Student: Which surface of the target does this nanobody cover?

Tutor: The target is a CENP-V/GFA domain-containing protein, and the modelled site spans several strands, nearby helices and loops bearing tryptophans. Structures and effects on binding all come from computation, with nothing measured at the bench.

Student: Here are the sequences, numbered sequentially along each chain, without an antibody scheme.

Target: MAIKGSCHCKATMFEVSEAPQTVTQCTCSFCSKRGSLWAYYTPSQFKLVTPLKNVSFYQWGSKTVKHGFCATCGCGTFTETPDWSTGEPDFDNPKISVNARLFDDFDLDKVEVVVIDGKNLW

Starting nanobody: QGQLVESGGGLVQPGGSLRLSCADAGSSFGYFILGWYRQAPGKERELVARINPRGGTEYADFVKGRFTISRDNAKSTLYLQMNSLKPEDTAMYYCAKTLFDHPIPPYEYWGQGTRVTVSA

Predicted starting complex, target first:
């Protein structure tokens, strides 16, 4: 069942092919300030409905991750991360991380939160 | 490809020194958090020292200034200088590289280990 997501101003809207069973909270300085709850998808499971130009991107650290946010209202939206499963970055087959706080008509309170201790991994 | 190979282990007397090396055949060495871990028979694997991409280091309390972790990104090699070795340092020593390309859960890659034995 597809799940729809949107930023506050509706300039950025997207769909994912299935609801997440868990969401991830990272404790690193960026994620703790942003407040995002992450759900992970393949590119085939994710569809940006609105124009890409409505999304701005931020990069830091390794600069291999593009952190998207709505250019108008600032909501954190989605990221693209290269696939590192082989030990080398594969930018052709990225992983998509979506801020599940943006899911419409979705009860985040009923979804298990998994914590990644990014503060101490970084 | 992406493989970690440890070397430099061996038999040494108490108070002696060893330098462990860990070579990474991969091309992305500078992106990784690198660490040395050890495991004695019948015990859980434990952190010895860790070094981040910017050179910041963390040491386990039992190290007490005896070990120094370093990295040479040009040679894609991680080092552990071990001085004042004690019998309790006897263990298999593993290098590991960790990528935290958040928000994705971290990837961990491990070497096969090199044995360090400290005995008279």
């Amino acid at each position: 069942m597809a799940i729809k997501g949107s930023c506050h101003c509706k300039a950025t809207m997207f769909e994912v092919s299935e609801a997440p069973q868990t969401v991830t909270q990272c404790t690193c300085s960026f994620c703790s300030k942003r407040g995002s709850l992450w759900a992970y998808y393949t590119p085939s499971q994710f569809k940006l409905v609105t124009p890409l130009k409505n999304v701005s991107f931020y990069q830091w650290g390794s600069k291999t991750v593009k952190h998207g946010f709505c250019a108008t209202c600032g909501c954190g939206t989605f990221t693209e991360t290269p696939d590192w499963s082989t030990g080398e970055p594969d930018f052709d087959n990225p992983k998509i991380s979506v801020n599940a706080r943006l899911f419409d008509d979705f009860d985040l309170d009923k979804v298990e939160v998994v914590v990644i201790d990014g503060k101490n991994l970084w | 490809q992406g493989q970690l190979v440890e070397s430099g282990g061996g038999l040494v007397q108490p108070g002696g020194s060893l330098r462990l090396s860990c070579a990474d055949a991969g091309s992305s060495f500078g992106y990784f958090i690198l660490g040395w871990y050890r495991q004695a028979p019948g015990k859980e694997r434990e952190l010895v020292a860790r070094i981040n991409p910017r050179g910041g280091t963390e040491y386990a309390d039992f190290v007490k200034g005896r070990f120094t972790i370093s990295r040479d990104n040009a040679k894609s090699t991680l080092y552990l200088q071990m001085n004042s070795l004690k019998p309790e340092d006897t263990a298999m020593y593993y290098c590991a590289k960790t990528l935290f390309d958040h928000p994705i859960p971290p990837y961990e890659y491990w070497g096969q280990g090199t044995r360090v034995t400290v005995s008279a």

Each variant is made from the reference, the best design so far. What do Y31H and Y109E do?

Tutor: They are predicted to diminish binding. The binder gives up tyrosines in CDR1 and CDR3, but neither the start nor this variant can be placed reliably on the target, so contacts offer no explanation.

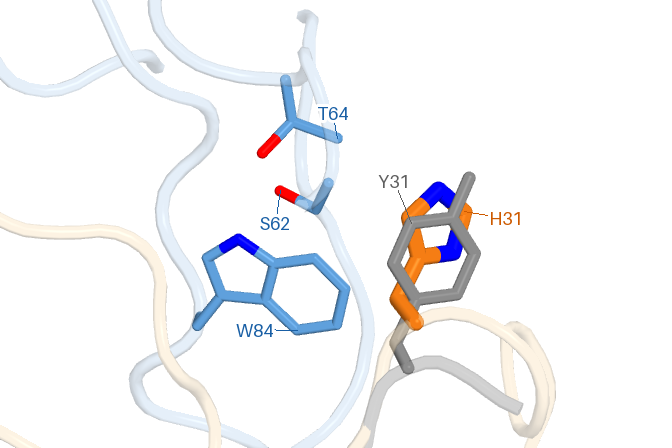
Y31H with target Ser62, Thr64 and Trp84, showing the old side chain in gray, the new in orange and target residues in blue. These views use one predicted model apiece and draw its polar contacts as dashes; some don't hold up in repeat predictions, and the text doesn't count them.

Student: What about R50Y with P106L?

Tutor: Predicted binding stays about the same. Removing a positive charge from CDR2 and a rigid proline from CDR3 leaves the binder's placement uncertain.

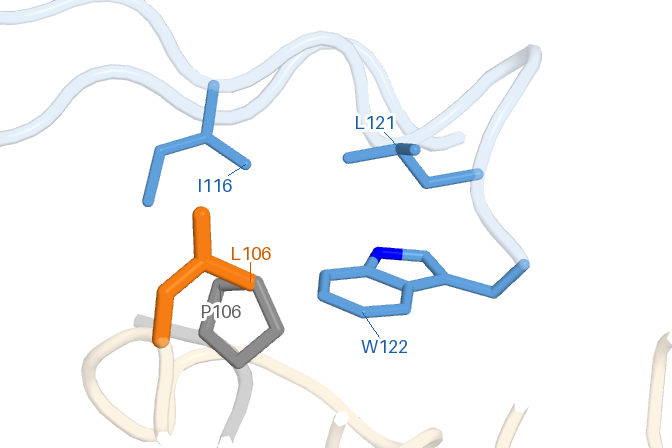
P106L with target Ile116, Leu121 and Trp122.

Student: And S27N with L99V?

Tutor: No real change in binding is expected. These mild swaps keep a CDR1 position polar and a CDR3 position hydrophobic, and no dependable pose emerges.

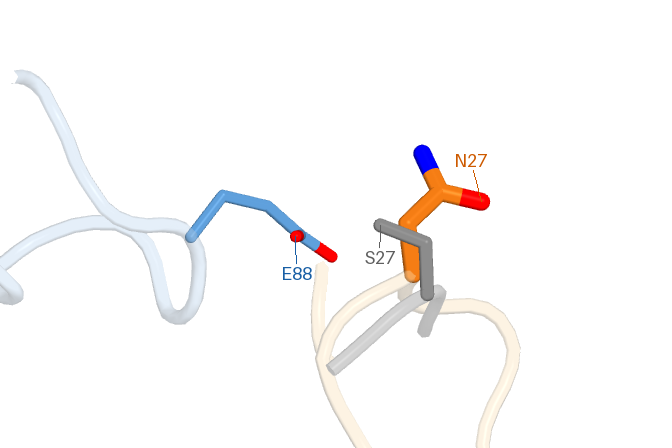
S27N with target Glu88.

Student: What happens with P103T and P106G?

Tutor: Binding is again predicted to hold level. Losing two prolines should loosen CDR3, but the binder still has no settled position. The start remains the reference.

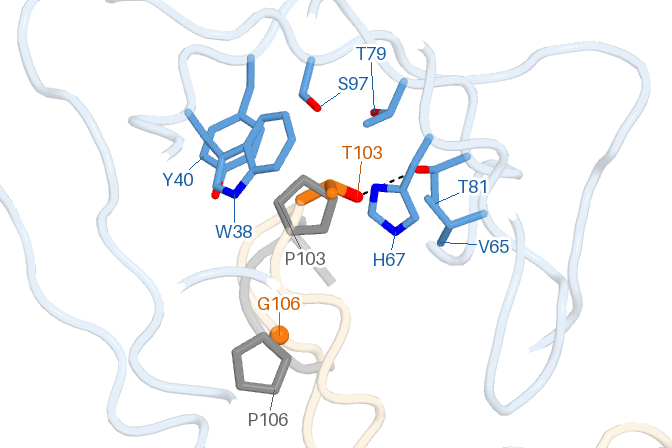
P103T and P106G with target residues including Trp38, Tyr40 and Ser97.

Student: How do H102P and Y109F fare?

Tutor: This pair is predicted to boost binding, and both edits enter the reference. A credible pose appears, with CDR3's Pro102 against target Cys26, Cys31 and Trp60, and its Phe109 along target Ser85, Thr86 and Gly87. Proline may stiffen the loop into a suitable shape, and phenylalanine offers a ring with no hydroxyl to bury, but their contributions can't be separated.

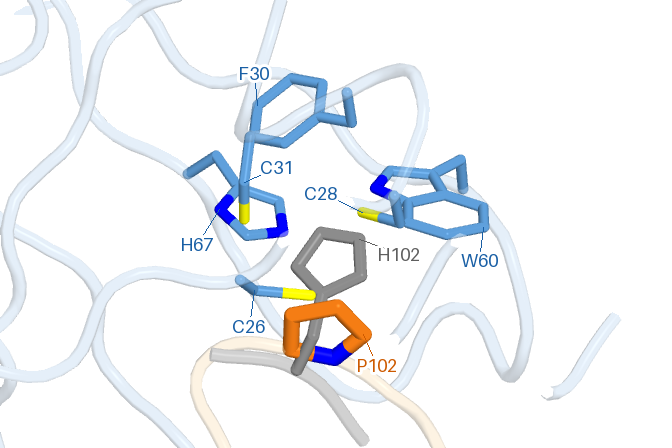
H102P with target residues including Cys26, Cys31 and Trp60.

Student: What follows from P53Y, P102Y and P103Q?

Tutor: Together they are predicted to diminish binding. In CDR2, Tyr53 only grazes target Trp122, where proline rested. Binder Tyr102 reaches target Tyr40, Val65 and His67 but leaves Trp60. Binder Pro103 sat against target Trp38, Thr79, Thr81 and Ser97, whereas glutamine makes only glancing contacts elsewhere. Binder Ile104 also leaves target Val65 and Thr81, suggesting that the larger residues displace CDR3.

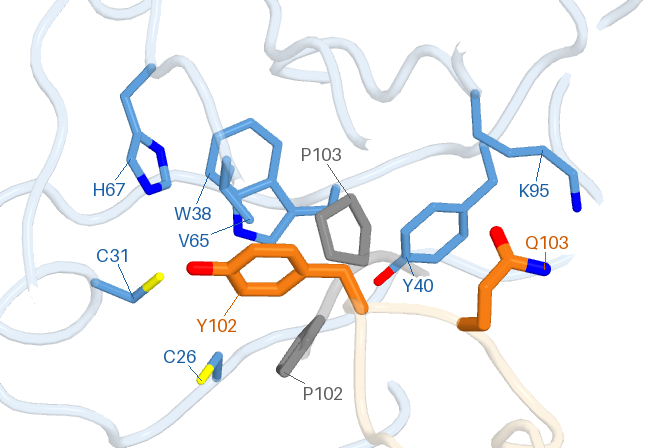
P102Y and P103Q with target residues including Tyr40 and His67, the old binder overlaid on the new pose.

Student: And R54V with P103L?

Tutor: Predicted binding diminishes sharply, and the pose becomes unreliable. In the reference, CDR2's Arg54 leans on target Trp122, while binder Pro103 fits against the strands and forms a backbone hydrogen bond to target Tyr40. Leucine may be too bulky there, though losing the arginine could also matter.

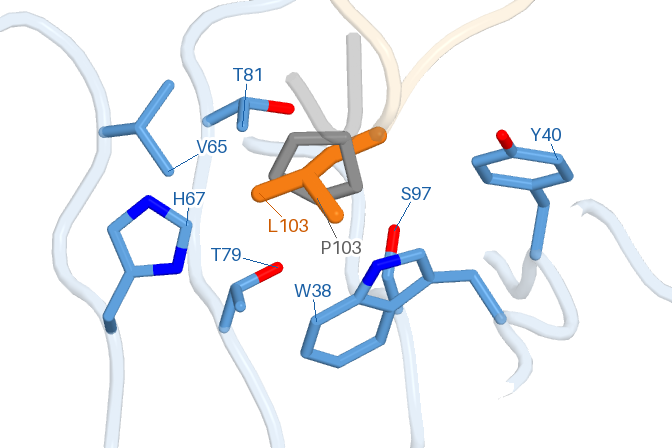
P103L with target residues including Trp38, Thr79 and Thr81.

Student: Suppose P103L comes with L99I and F109L?

Tutor: That too is predicted to diminish binding greatly, with no trustworthy placement. Binder Leu99 had touched target Trp84, and binder Phe109 the loop just beyond it. Two setbacks sharing P103L cast suspicion on that edit, but neither isolates it.

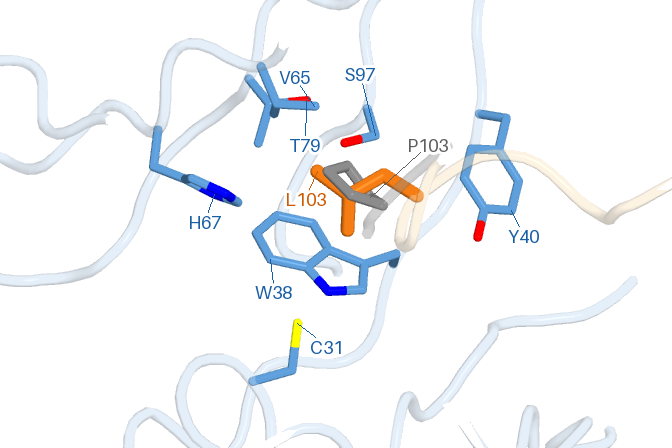
P103L with target residues including Cys31, Trp38 and Tyr40.

Student: What about I33L, T98E and P103G?

Tutor: These are predicted to boost binding, and all three are carried forward. CDR1's Leu33 touches target Leu121 as isoleucine did, and binder position 98 has no stable contact before or after. Binder Gly103 gives up proline's packing, and its backbone bonds to target Ser97 instead of Tyr40. Meanwhile binder Pro106 gains target Tyr40, and binder Pro102 loses target Cys26. Glycine may let the loop settle against the strands, though the credit belongs to the set.

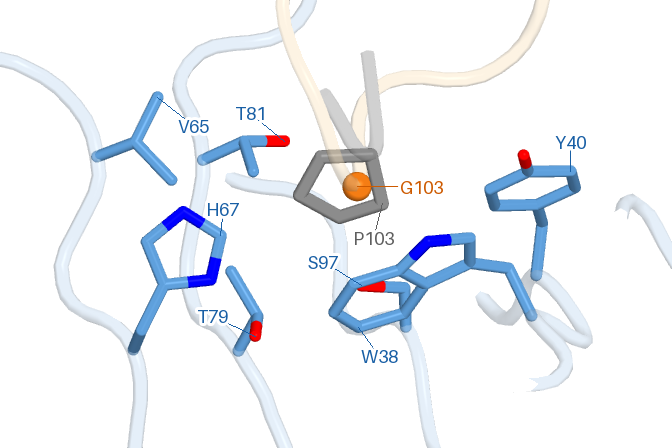
P103G with target residues including Trp38, Tyr40 and Ser97.

Student: What does D101H do alone?

Tutor: It boosts predicted binding and joins the reference. This CDR3 aspartate only brushed target Val65 and Trp122, and histidine has no lasting contact, so direct packing doesn't explain the gain. Binder Glu98 does acquire a backbone hydrogen bond to target Trp122. Perhaps removing a nearby negative charge helps the loop adjust.

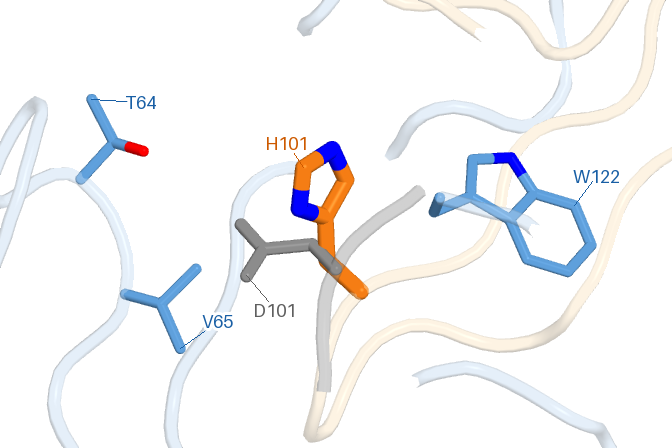
D101H with target Thr64, Val65 and Trp122.

Student: And I104K?

Tutor: This single edit is predicted to diminish binding severely. Binder Ile104 nestles among target Val65, Thr81 and Trp84, while lysine lies against target Tyr40 instead. Elsewhere in CDR3, Phe100 loses target Thr24, and Pro102 loses target Phe30 and Cys31. The largely nonpolar patch probably accommodates a charge poorly, and the loop shifts in response.

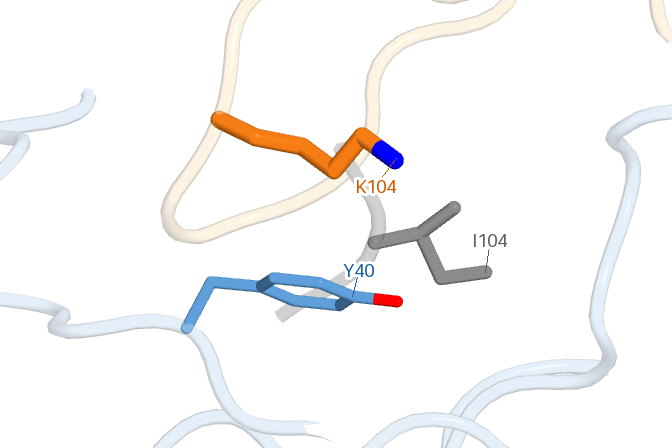
I104K with target Tyr40, the old binder overlaid on the new pose.

Student: How about N52D with F109L?

Tutor: Binding is predicted to diminish steeply, and the binder loses its defined position. CDR2's Asn52 had only skimmed target Asn120 and Leu121, while binder Phe109 covered target Ser85 through Gly87. Leucine may be a poor substitute for that flat ring, consistent with the earlier variant containing F109L, but the new negative charge could also be responsible.

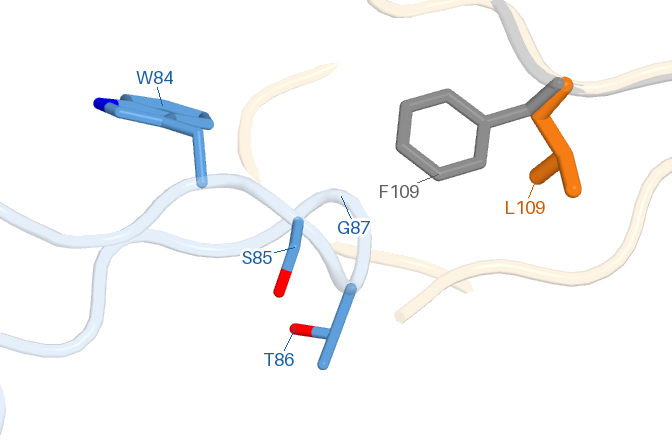
F109L with target Trp84 through Gly87, the variant overlaid on the earlier design's pose.

Student: What does F100Y change?

Tutor: Predicted binding is essentially unchanged, so the reference keeps phenylalanine. Tyrosine retains target Cys26, Ile116 and Trp122 but loses Thr24. The shared aromatic ring seems to do the work, with the hydroxyl tolerated.

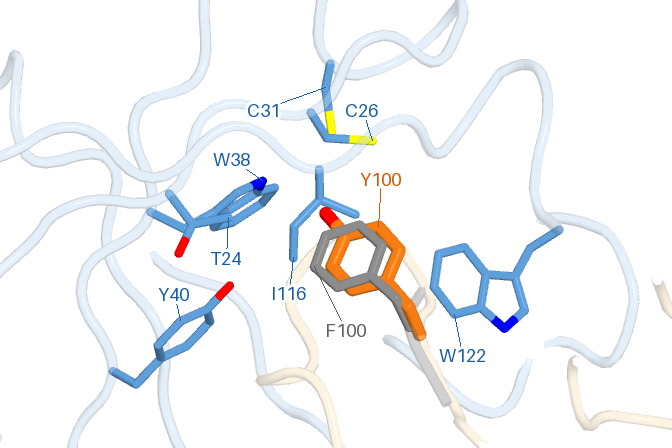
F100Y with target residues including Thr24, Cys26, Ile116 and Trp122.

Student: And N52Y, F100V and I104R together?

Tutor: They are predicted to diminish binding heavily, leaving no reliable pose. Valine probably can't span the surface that binder Phe100 covered, and arginine puts a charge where lysine fared badly. Tyrosine also adds bulk at binder position 52, previously a light contact. Any of these could contribute.

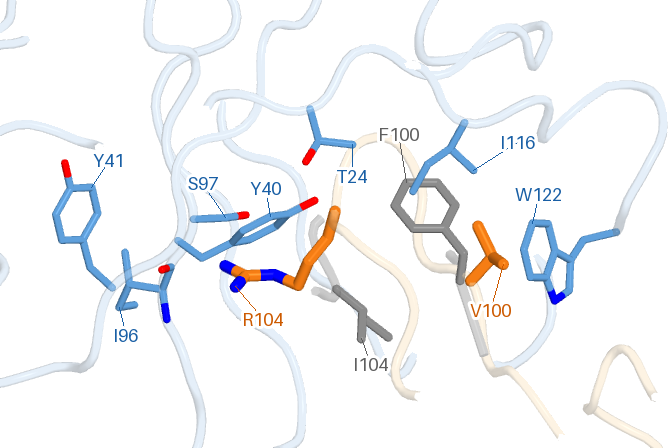
I104R and F100V with target residues including Tyr40, Ile116 and Trp122, the variant overlaid on the earlier design's pose.

Student: What comes of F32Y, P102G and Y107F?

Tutor: Modelled binding is greatly diminished. CDR1's Tyr32 meets target Trp84 and hydrogen-bonds to the backbone of target Gly87, which phenylalanine lay against. Binder Phe107 keeps target Trp84 and Ser85. But Gly102 makes only faint contacts, where the binder's proline sat against target Phe30, Cys31 and Trp60. Despite some new CDR1 and CDR2 contacts, binder Ser28 loses target Trp84 and Glu88, and binder Glu98 loses its bond to target Trp122. Losing proline's shape and rigidity is a plausible cause, though untested alone.

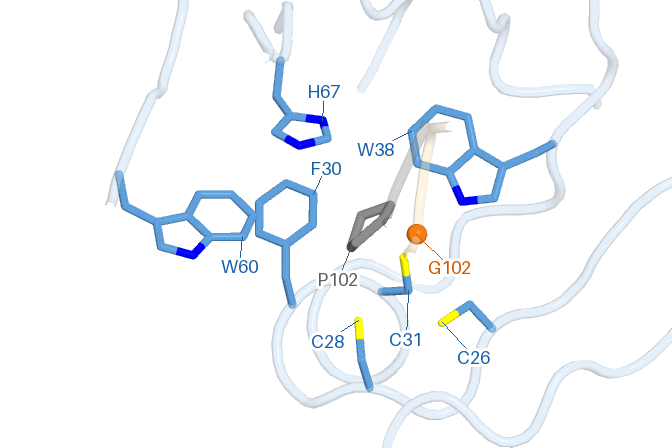
P102G with target residues including Phe30, Cys31 and Trp60.

Student: Which design is best overall?

Tutor: The one carrying I33L, T98E, D101H, H102P, P103G and Y109F. It is predicted to bind far better than the start, with moderate confidence in its interface.

Its sequence: QGQLVESGGGLVQPGGSLRLSCADAGSSFGYFLLGWYRQAPGKERELVARINPRGGTEYADFVKGRFTISRDNAKSTLYLQMNSLKPEDTAMYYCAKELFHPGIPPYEFWGQGTRVTVSA

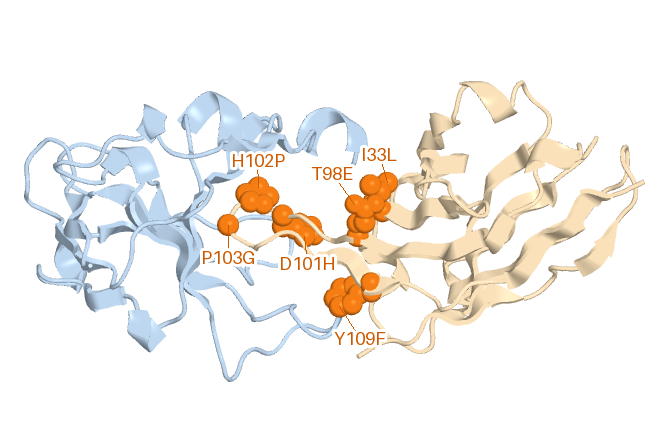
The final complex, with the target pale blue, the binder pale orange and side chains differing from the start as orange spheres.

Student: So what does this target want from a binder?

Tutor: The predictions favor a CDR3 with a largely nonpolar contact face. That means an aromatic ring at binder position 100 against target Ile116 and Trp122, proline at 102 against target Phe30, Cys31 and Trp60, and glycine at 103, bonding through its backbone to target Ser97. Binder Ile104 supplies hydrophobic contact with target Val65, Thr81 and Trp84, binder Pro105 and Pro106 meet target Tyr40, and the rings of binder Tyr107 and Phe109 cover target Trp84 through Gly87.

Around that core, binder Ser27 and Ser28 hydrogen-bond to target Glu88, binder Tyr31 and Leu99 lean on target Trp84, and binder Leu33, Pro53, Arg54 and Glu98 gather around target Trp122.

Single edits argue for histidine over aspartate at binder position 101 and against lysine at 104. Less certainly, since the evidence comes from combined edits, the predictions favor avoiding valine at 100, glycine or tyrosine at 102, bulky side chains at 103 and leucine at 109.